Client: The target is a HEPN domain-containing protein from Deinococcus.

Target sequence: MTMAPHSLLSNVPPRMQVILEAVQELREAKDVLRRGNIIKGVQRYENAKRALYQAMGMLTEGNIIVTNALSDHPLREQFDAFLQAGSDFGGAYDAYKISGTDSRAALGLVKAEKKLISELDHLERCSN

Starting minibinder: VLDFDEKIILAAQFIRKFENSVDPKDLKQAISDFFGDFGIDDDDLSDFLKELFKELIKKRKKKK

Here is the predicted structure of the unmutated complex.
Amino acid sequence: MTMAPHSLLSNVPPRMQVILEAVQELREAKDVLRRGNIIKGVQRYENAKRALYQAMGMLTEGNIIVTNALSDHPLREQFDAFLQAGSDFGGAYDAYKISGTDSRAALGLVKAEKKLISELDHLERCSN
Amino acid sequence: VLDFDEKIILAAQFIRKFENSVDPKDLKQAISDFFGDFGIDDDDLSDFLKELFKELIKKRKKKK
């Protein structure tokens, strides 16, 4: 039986691990929705999105240990792109919360979320 | 045409607006108002919201 890569999870900085866990919760919420449990799935989805927002806010306010550990590597550029996507997501989330029922703000948040997850996936691949 | 993630977040907005138990008569008008401004011509979205409507009605029956 194949085991999950233990060393990857053990080596992830704590702030990055919180972000990865929030993304996993988003994926699990979508699985609940696909199984036809819409109300529960939406609740989990919104909770996970709030957790991601909080985790990215903590990361972007602090200096980044990952960048220091990767000094002079191409990963500095990838990490900067990831941080920019996190900042854009934070702004979109704020706009979504202020707008209340504005569907354009909601769709803008989805776009920013997809970009953030894409940059995170890219950063993860480059870090391994 | 809206993708799955877009349908989810719009459903979240819809649920939040009507979480306080609106009569079924008012719910249909609320759907028309909310999604009419968005230009609903998407059969997949209509099917998704029909399932959501069923869950909301079922939830109200369990509450009573």

Consultant: All structures and binding effects here are computed predictions, not laboratory measurements.

Client: Binder Leu10 rests on target Ser103 and Leu107, and binder Glu55 hydrogen-bonds to the target's Ile38 and Ile39 backbone. Does p.Leu10Phe with p.Glu55Arg compromise predicted recognition?

Consultant: Yes, severely. No reliable pose emerges, and either larger side chain could be responsible.

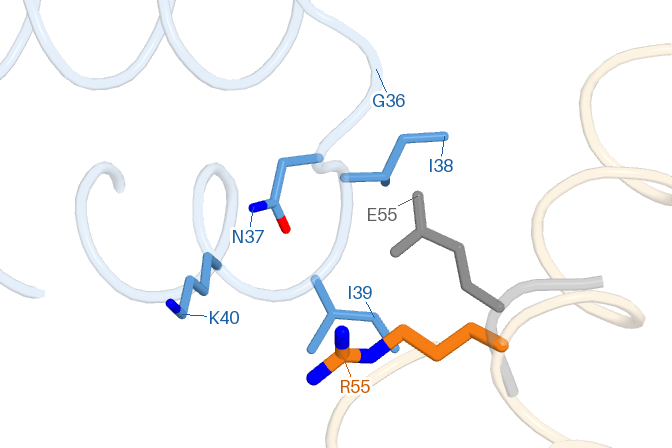
p.Glu55Arg overlaid on the earlier pose near target Ile38 and Ile39, with the old side chain gray, the new orange and the target blue. Here and below, any dashes link polar atoms that lie close in one sampled model; the discussion ignores those that don't recur across predictions.

Client: Binder Leu10 and Phe38 share target Ser103 and Leu107, while Phe34 grazes Ser103. What's the predicted effect of p.Leu10Ile, p.Phe34Leu and p.Phe38Met?

Consultant: Negative. The pose becomes uncertain; perhaps this patch depends on shape as well as hydrophobicity.

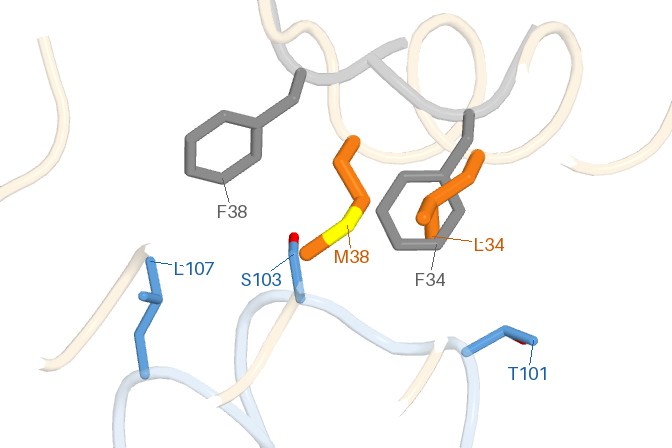
p.Phe38Met and p.Phe34Leu near target Ser103 and Leu107.

Client: Binder Ile8 touches target Leu33 and Tyr45, Gln13 hydrogen-bonds to target Gly100, and Arg16 pairs with target Glu46. Tell me if p.Ile8Phe, p.Gln13Glu and p.Arg16Met compromise binding.

Consultant: Yes, predicted binding suffers greatly, with no dependable pose. Methionine cannot keep the salt bridge, but no mutation is isolated.

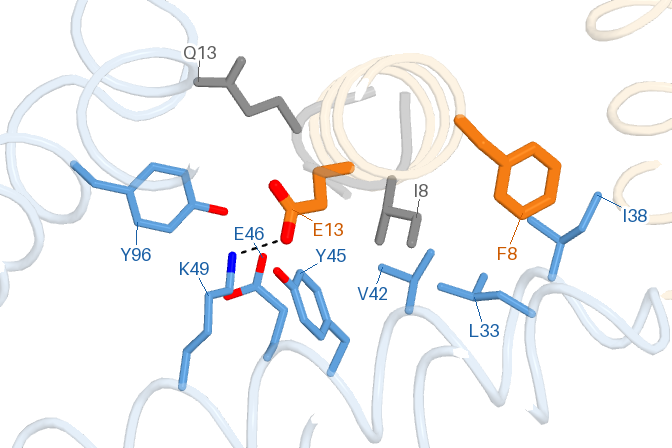
p.Gln13Glu and p.Ile8Phe near target Leu33, Tyr45 and Tyr96.

Client: Binder Ile9 nestles among target Tyr96, Ala106, Leu109 and Val110. Describe the change in predicted affinity from p.Ile9Phe.

Consultant: It falls sharply, and the binder has no credible placement. The ring probably fits this pocket poorly.

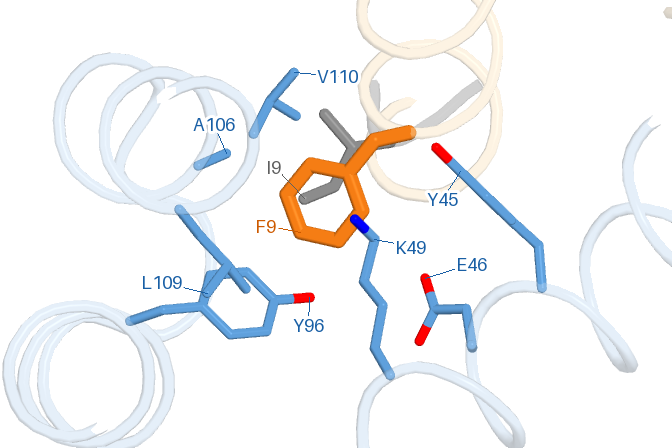
p.Ile9Phe among target Tyr96, Ala106 and Val110.

Client: Binder Phe4 lies against target Lys30, Leu33 and Arg34, Asp5 pairs with target Lys30 and Lys114, and Glu6 touches target Leu107. Do p.Phe4Trp, p.Asp5Glu and p.Glu6Trp compromise predicted recognition?

Consultant: Yes, badly, leaving no trustworthy pose. All three add bulk, which may crowd the start of the first helix.

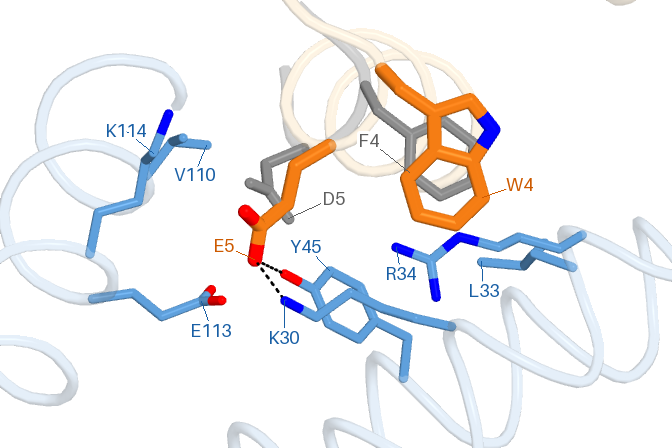
p.Asp5Glu and p.Phe4Trp near target Lys30, Arg34 and Lys114.

Client: Binder Glu6 touches target Leu107, and Ala12 touches target Glu46. What's the predicted effect of p.Glu6Gln with p.Ala12Tyr?

Consultant: Strongly negative. The pose is unresolved. Tyrosine may not fit where alanine does, though the lost charge could also matter.

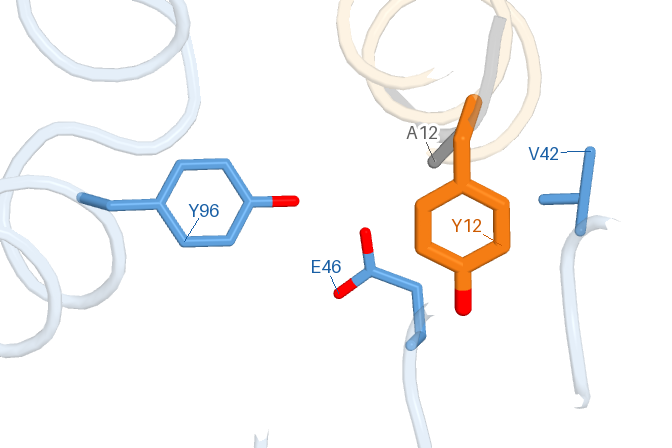
p.Ala12Tyr near target Val42, Glu46 and Tyr96.

Client: Binder Phe34, in the second helix, only brushes target Ser103. Tell me if p.Phe34His compromises binding.

Consultant: It doesn't; it strengthens predicted binding, and this mutant becomes the running best. Histidine makes no lasting target contact here, so contacts don't explain the gain. A more polar ring may suit this edge.

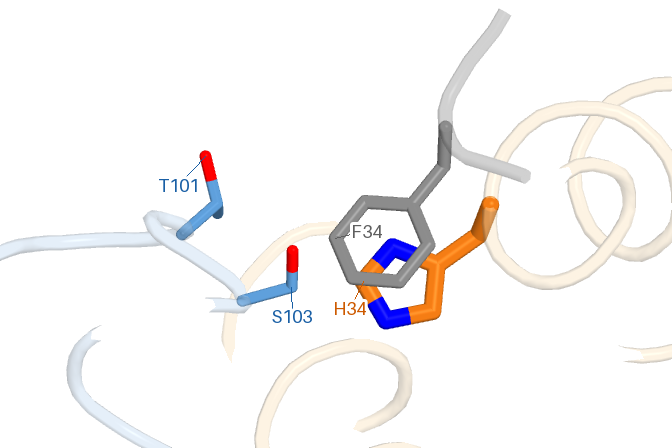
p.Phe34His near target Thr101 and Ser103.

Client: Binder Glu55, in the third helix, lies against target Asn37, Ile38 and Ile39. Describe the change in predicted affinity from p.Glu55Asp.

Consultant: It falls steeply. Aspartate loses Asn37 but keeps both backbone hydrogen bonds, so contacts explain little. Its shorter reach may strain the fit.

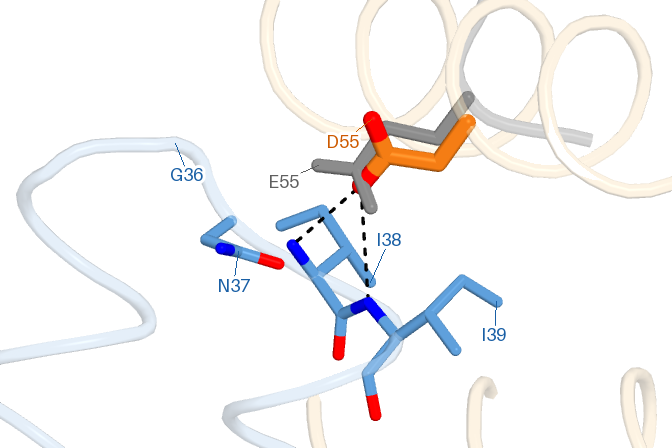
p.Glu55Asp beside target Asn37, Ile38 and Ile39.

Client: Binder Leu52 also leans on target Ile38, alongside Glu55. Does p.Leu52Ala with p.Glu55Gln compromise predicted recognition?

Consultant: No, it improves, and both join the running best. Ala52 still touches Ile38, and Gln55 hydrogen-bonds to the target's Gly36 and Ile38 backbone. Glutamine keeps glutamate's length and can donate hydrogen bonds, which may help, but the credit is shared.

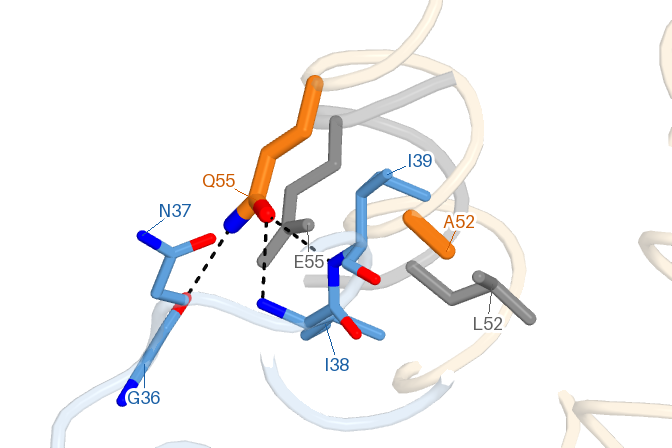
p.Glu55Gln and p.Leu52Ala near target Gly36 and Ile38.

Client: Binder Phe4 now touches target Lys30 and Arg34, Ile8 touches target Lys30, Leu33 and Tyr45, and Ile9 occupies its pocket. What's the predicted effect of p.Phe4Glu, p.Ile8Phe and p.Ile9Phe?

Consultant: Negative. Glu4 gains a salt bridge to Arg34, but Phe8 trades Tyr45 for Arg34 as Phe9 reaches Tyr45. The ring at position 9 may be displacing its neighbor.

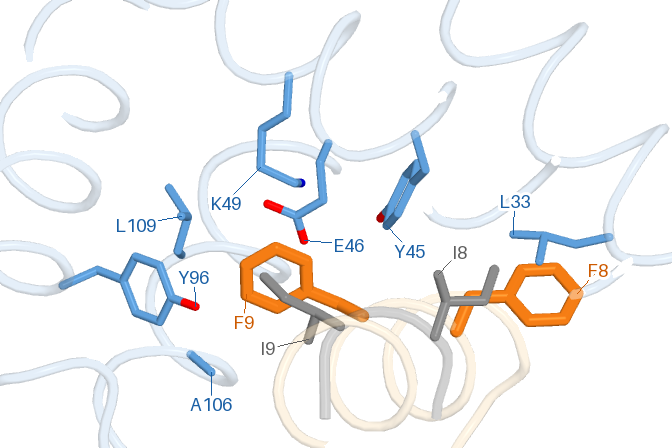
p.Ile9Phe and p.Ile8Phe near target Leu33, Tyr45 and Tyr96.

Client: From the same Phe4 and Ile8 contacts, tell me if p.Phe4Glu and p.Ile8Phe compromise binding alongside p.Lys64Gln, at the binder's non-contacting tail.

Consultant: They don't; predicted binding strengthens, and all three enter the running best. Glu4 pairs with target Arg34, while Phe8 covers target Lys30, Leu33 and Tyr45. Charge pairing and broader packing plausibly help, and the comparison points to Phe9 as the previous mutant's problem.

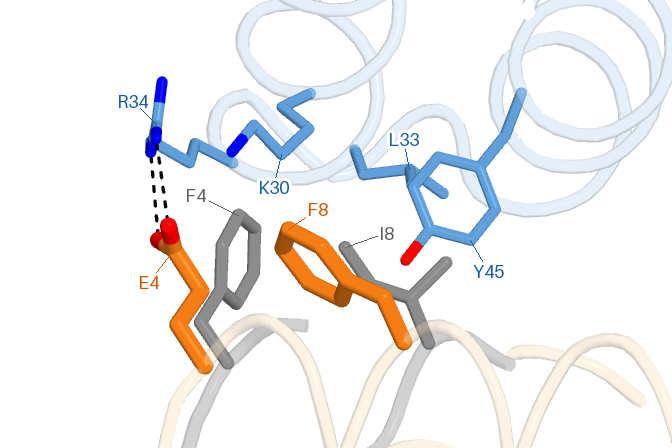
p.Ile8Phe and p.Phe4Glu near target Leu33, Arg34 and Tyr45.

Client: Binder Ala12 now touches target Val42 and Glu46. Describe the change in predicted affinity from p.Ala12Ser.

Consultant: It holds about steady, so alanine stays. Serine keeps Val42 and hydrogen-bonds to Glu46, perhaps only repaying the cost of shedding water.

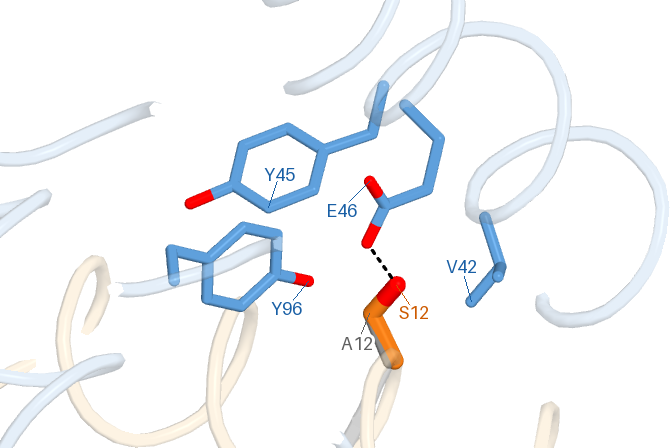
p.Ala12Ser near target Val42 and Glu46.

Client: Binder Ile9 and Gln13 both touch target Tyr96, and Gln13 hydrogen-bonds to the target's Gly100 and Asp102 backbone. Does p.Ile9Phe with p.Gln13Glu compromise predicted recognition?

Consultant: Yes, heavily. Phe9 loses Tyr96. Glu13 leaves the loop and pairs with target Lys49, but sits near target Glu46. Repulsion and lost backbone bonds may compound the ring's poor fit.

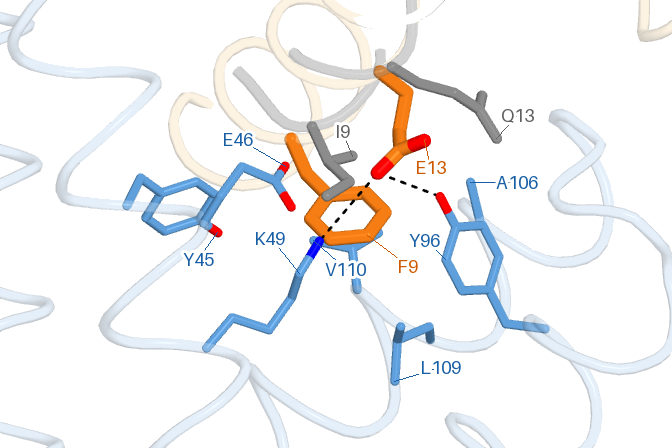
p.Ile9Phe and p.Gln13Glu near target Glu46, Lys49 and Tyr96.

Client: Binder Glu4 pairs with target Arg34, Phe8 covers target Lys30, Leu33 and Tyr45, and Leu56 meets target Ile39. What's the predicted effect of p.Glu4Ile, p.Phe8Tyr and p.Leu56Ala?

Consultant: Strongly negative. Tyr8 and Ala56 keep those partners, but Ile4 loses touch with the target. The missing salt bridge is one suspect among three changes.

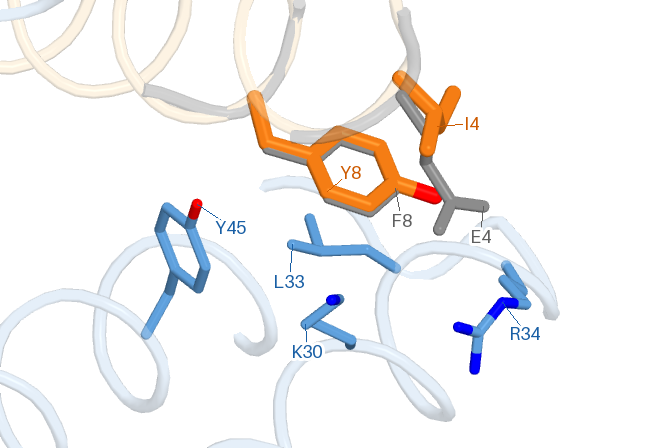
p.Phe8Tyr and p.Glu4Ile near target Leu33, Arg34 and Tyr45.

Client: Binder Ala12 sits against target Val42 and Glu46, while binder Asp37 has no regular partner. Tell me if p.Ala12Ser with p.Asp37Glu compromises binding.

Consultant: No, predicted binding is intact, though no better, so neither is kept. Serine again bonds to Glu46 and Glu37 stays unengaged, suggesting both are tolerated.

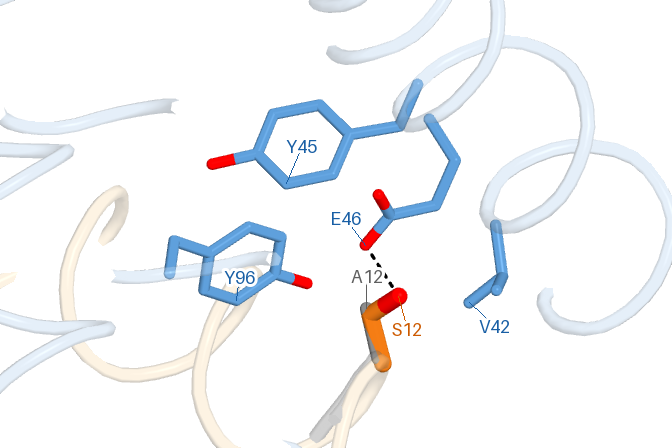
p.Ala12Ser beside target Val42 and Glu46.

Client: Binder Gln13 bonds to the target's Gly100 loop, and Ala52 touches target Ile38. Describe the change in predicted affinity from p.Gln13Arg with p.Ala52Phe.

Consultant: It drops sharply, without a convincing pose. Either larger residue could crowd its site.

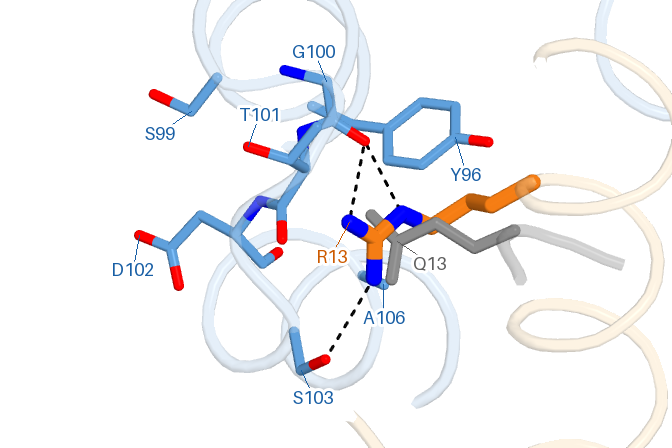
p.Gln13Arg near target Tyr96, Gly100 and Asp102.

Client: Binder Ile9 sits in its pocket, Arg16 bonds to target Glu46, Tyr96 and Gly100, and His34 now touches target Thr101. Do p.Ile9Phe, p.Arg16Gln and p.His34Phe compromise predicted recognition?

Consultant: Yes, greatly, and the binder shifts. Phe9 moves toward target Leu33 and Tyr45, Gln16 merely touches target Val42 and Glu46, and Phe34 meets target Ser103 and Ala106. A poor pocket fit and the lost salt bridge may both contribute.

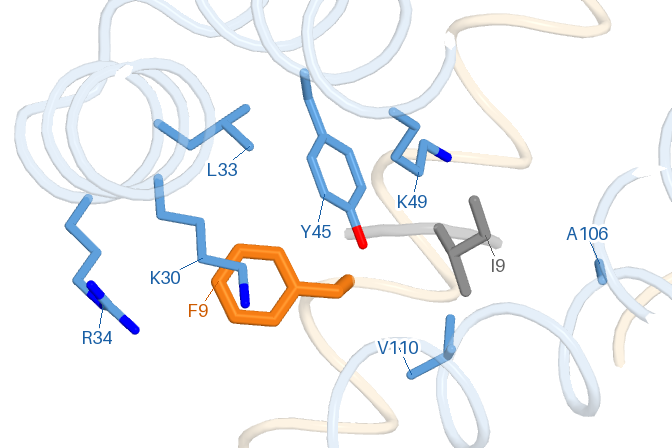
p.Ile9Phe near target Leu33, Arg34 and Tyr45.

Client: Which design is best overall?

Consultant: The one carrying p.Phe4Glu, p.Ile8Phe, p.Phe34His, p.Leu52Ala, p.Glu55Gln and p.Lys64Gln. Its interface is confidently modelled, and its predicted binding is far better than the starting design's.

Final sequence: VLDEDEKFILAAQFIRKFENSVDPKDLKQAISDHFGDFGIDDDDLSDFLKEAFKQLIKKRKKKQ

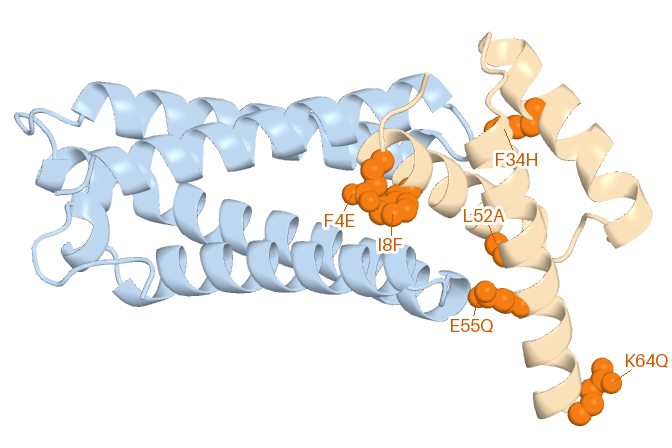
The final complex, with the target pale blue, the binder pale orange and changed side chains as orange spheres.

Client: What does this target want from a binder?

Consultant: The predictions favor a first helix that carries most of the interface. Its acidic Asp3, Glu4 and Asp5 meet target Lys30, Arg34 and Lys114. Hydrophobic Phe8, Ile9 and Leu10 cover target Leu33, Tyr45, Tyr96 and Leu107. Position 12 does well small, Gln13 bonds to the target's Gly100 loop, and Arg16 pairs with target Glu46.

Elsewhere they favor binder His34 over phenylalanine, Phe38 against target Ser103, and Ala52 with Gln55 beside target Ile38. They disfavor phenylalanine at binder position 9 and aspartate at 55, each damaging alone. Charge at 13, loss of Arg16 and bulky rings at 12 or 52 also look risky, though those appear only in combinations.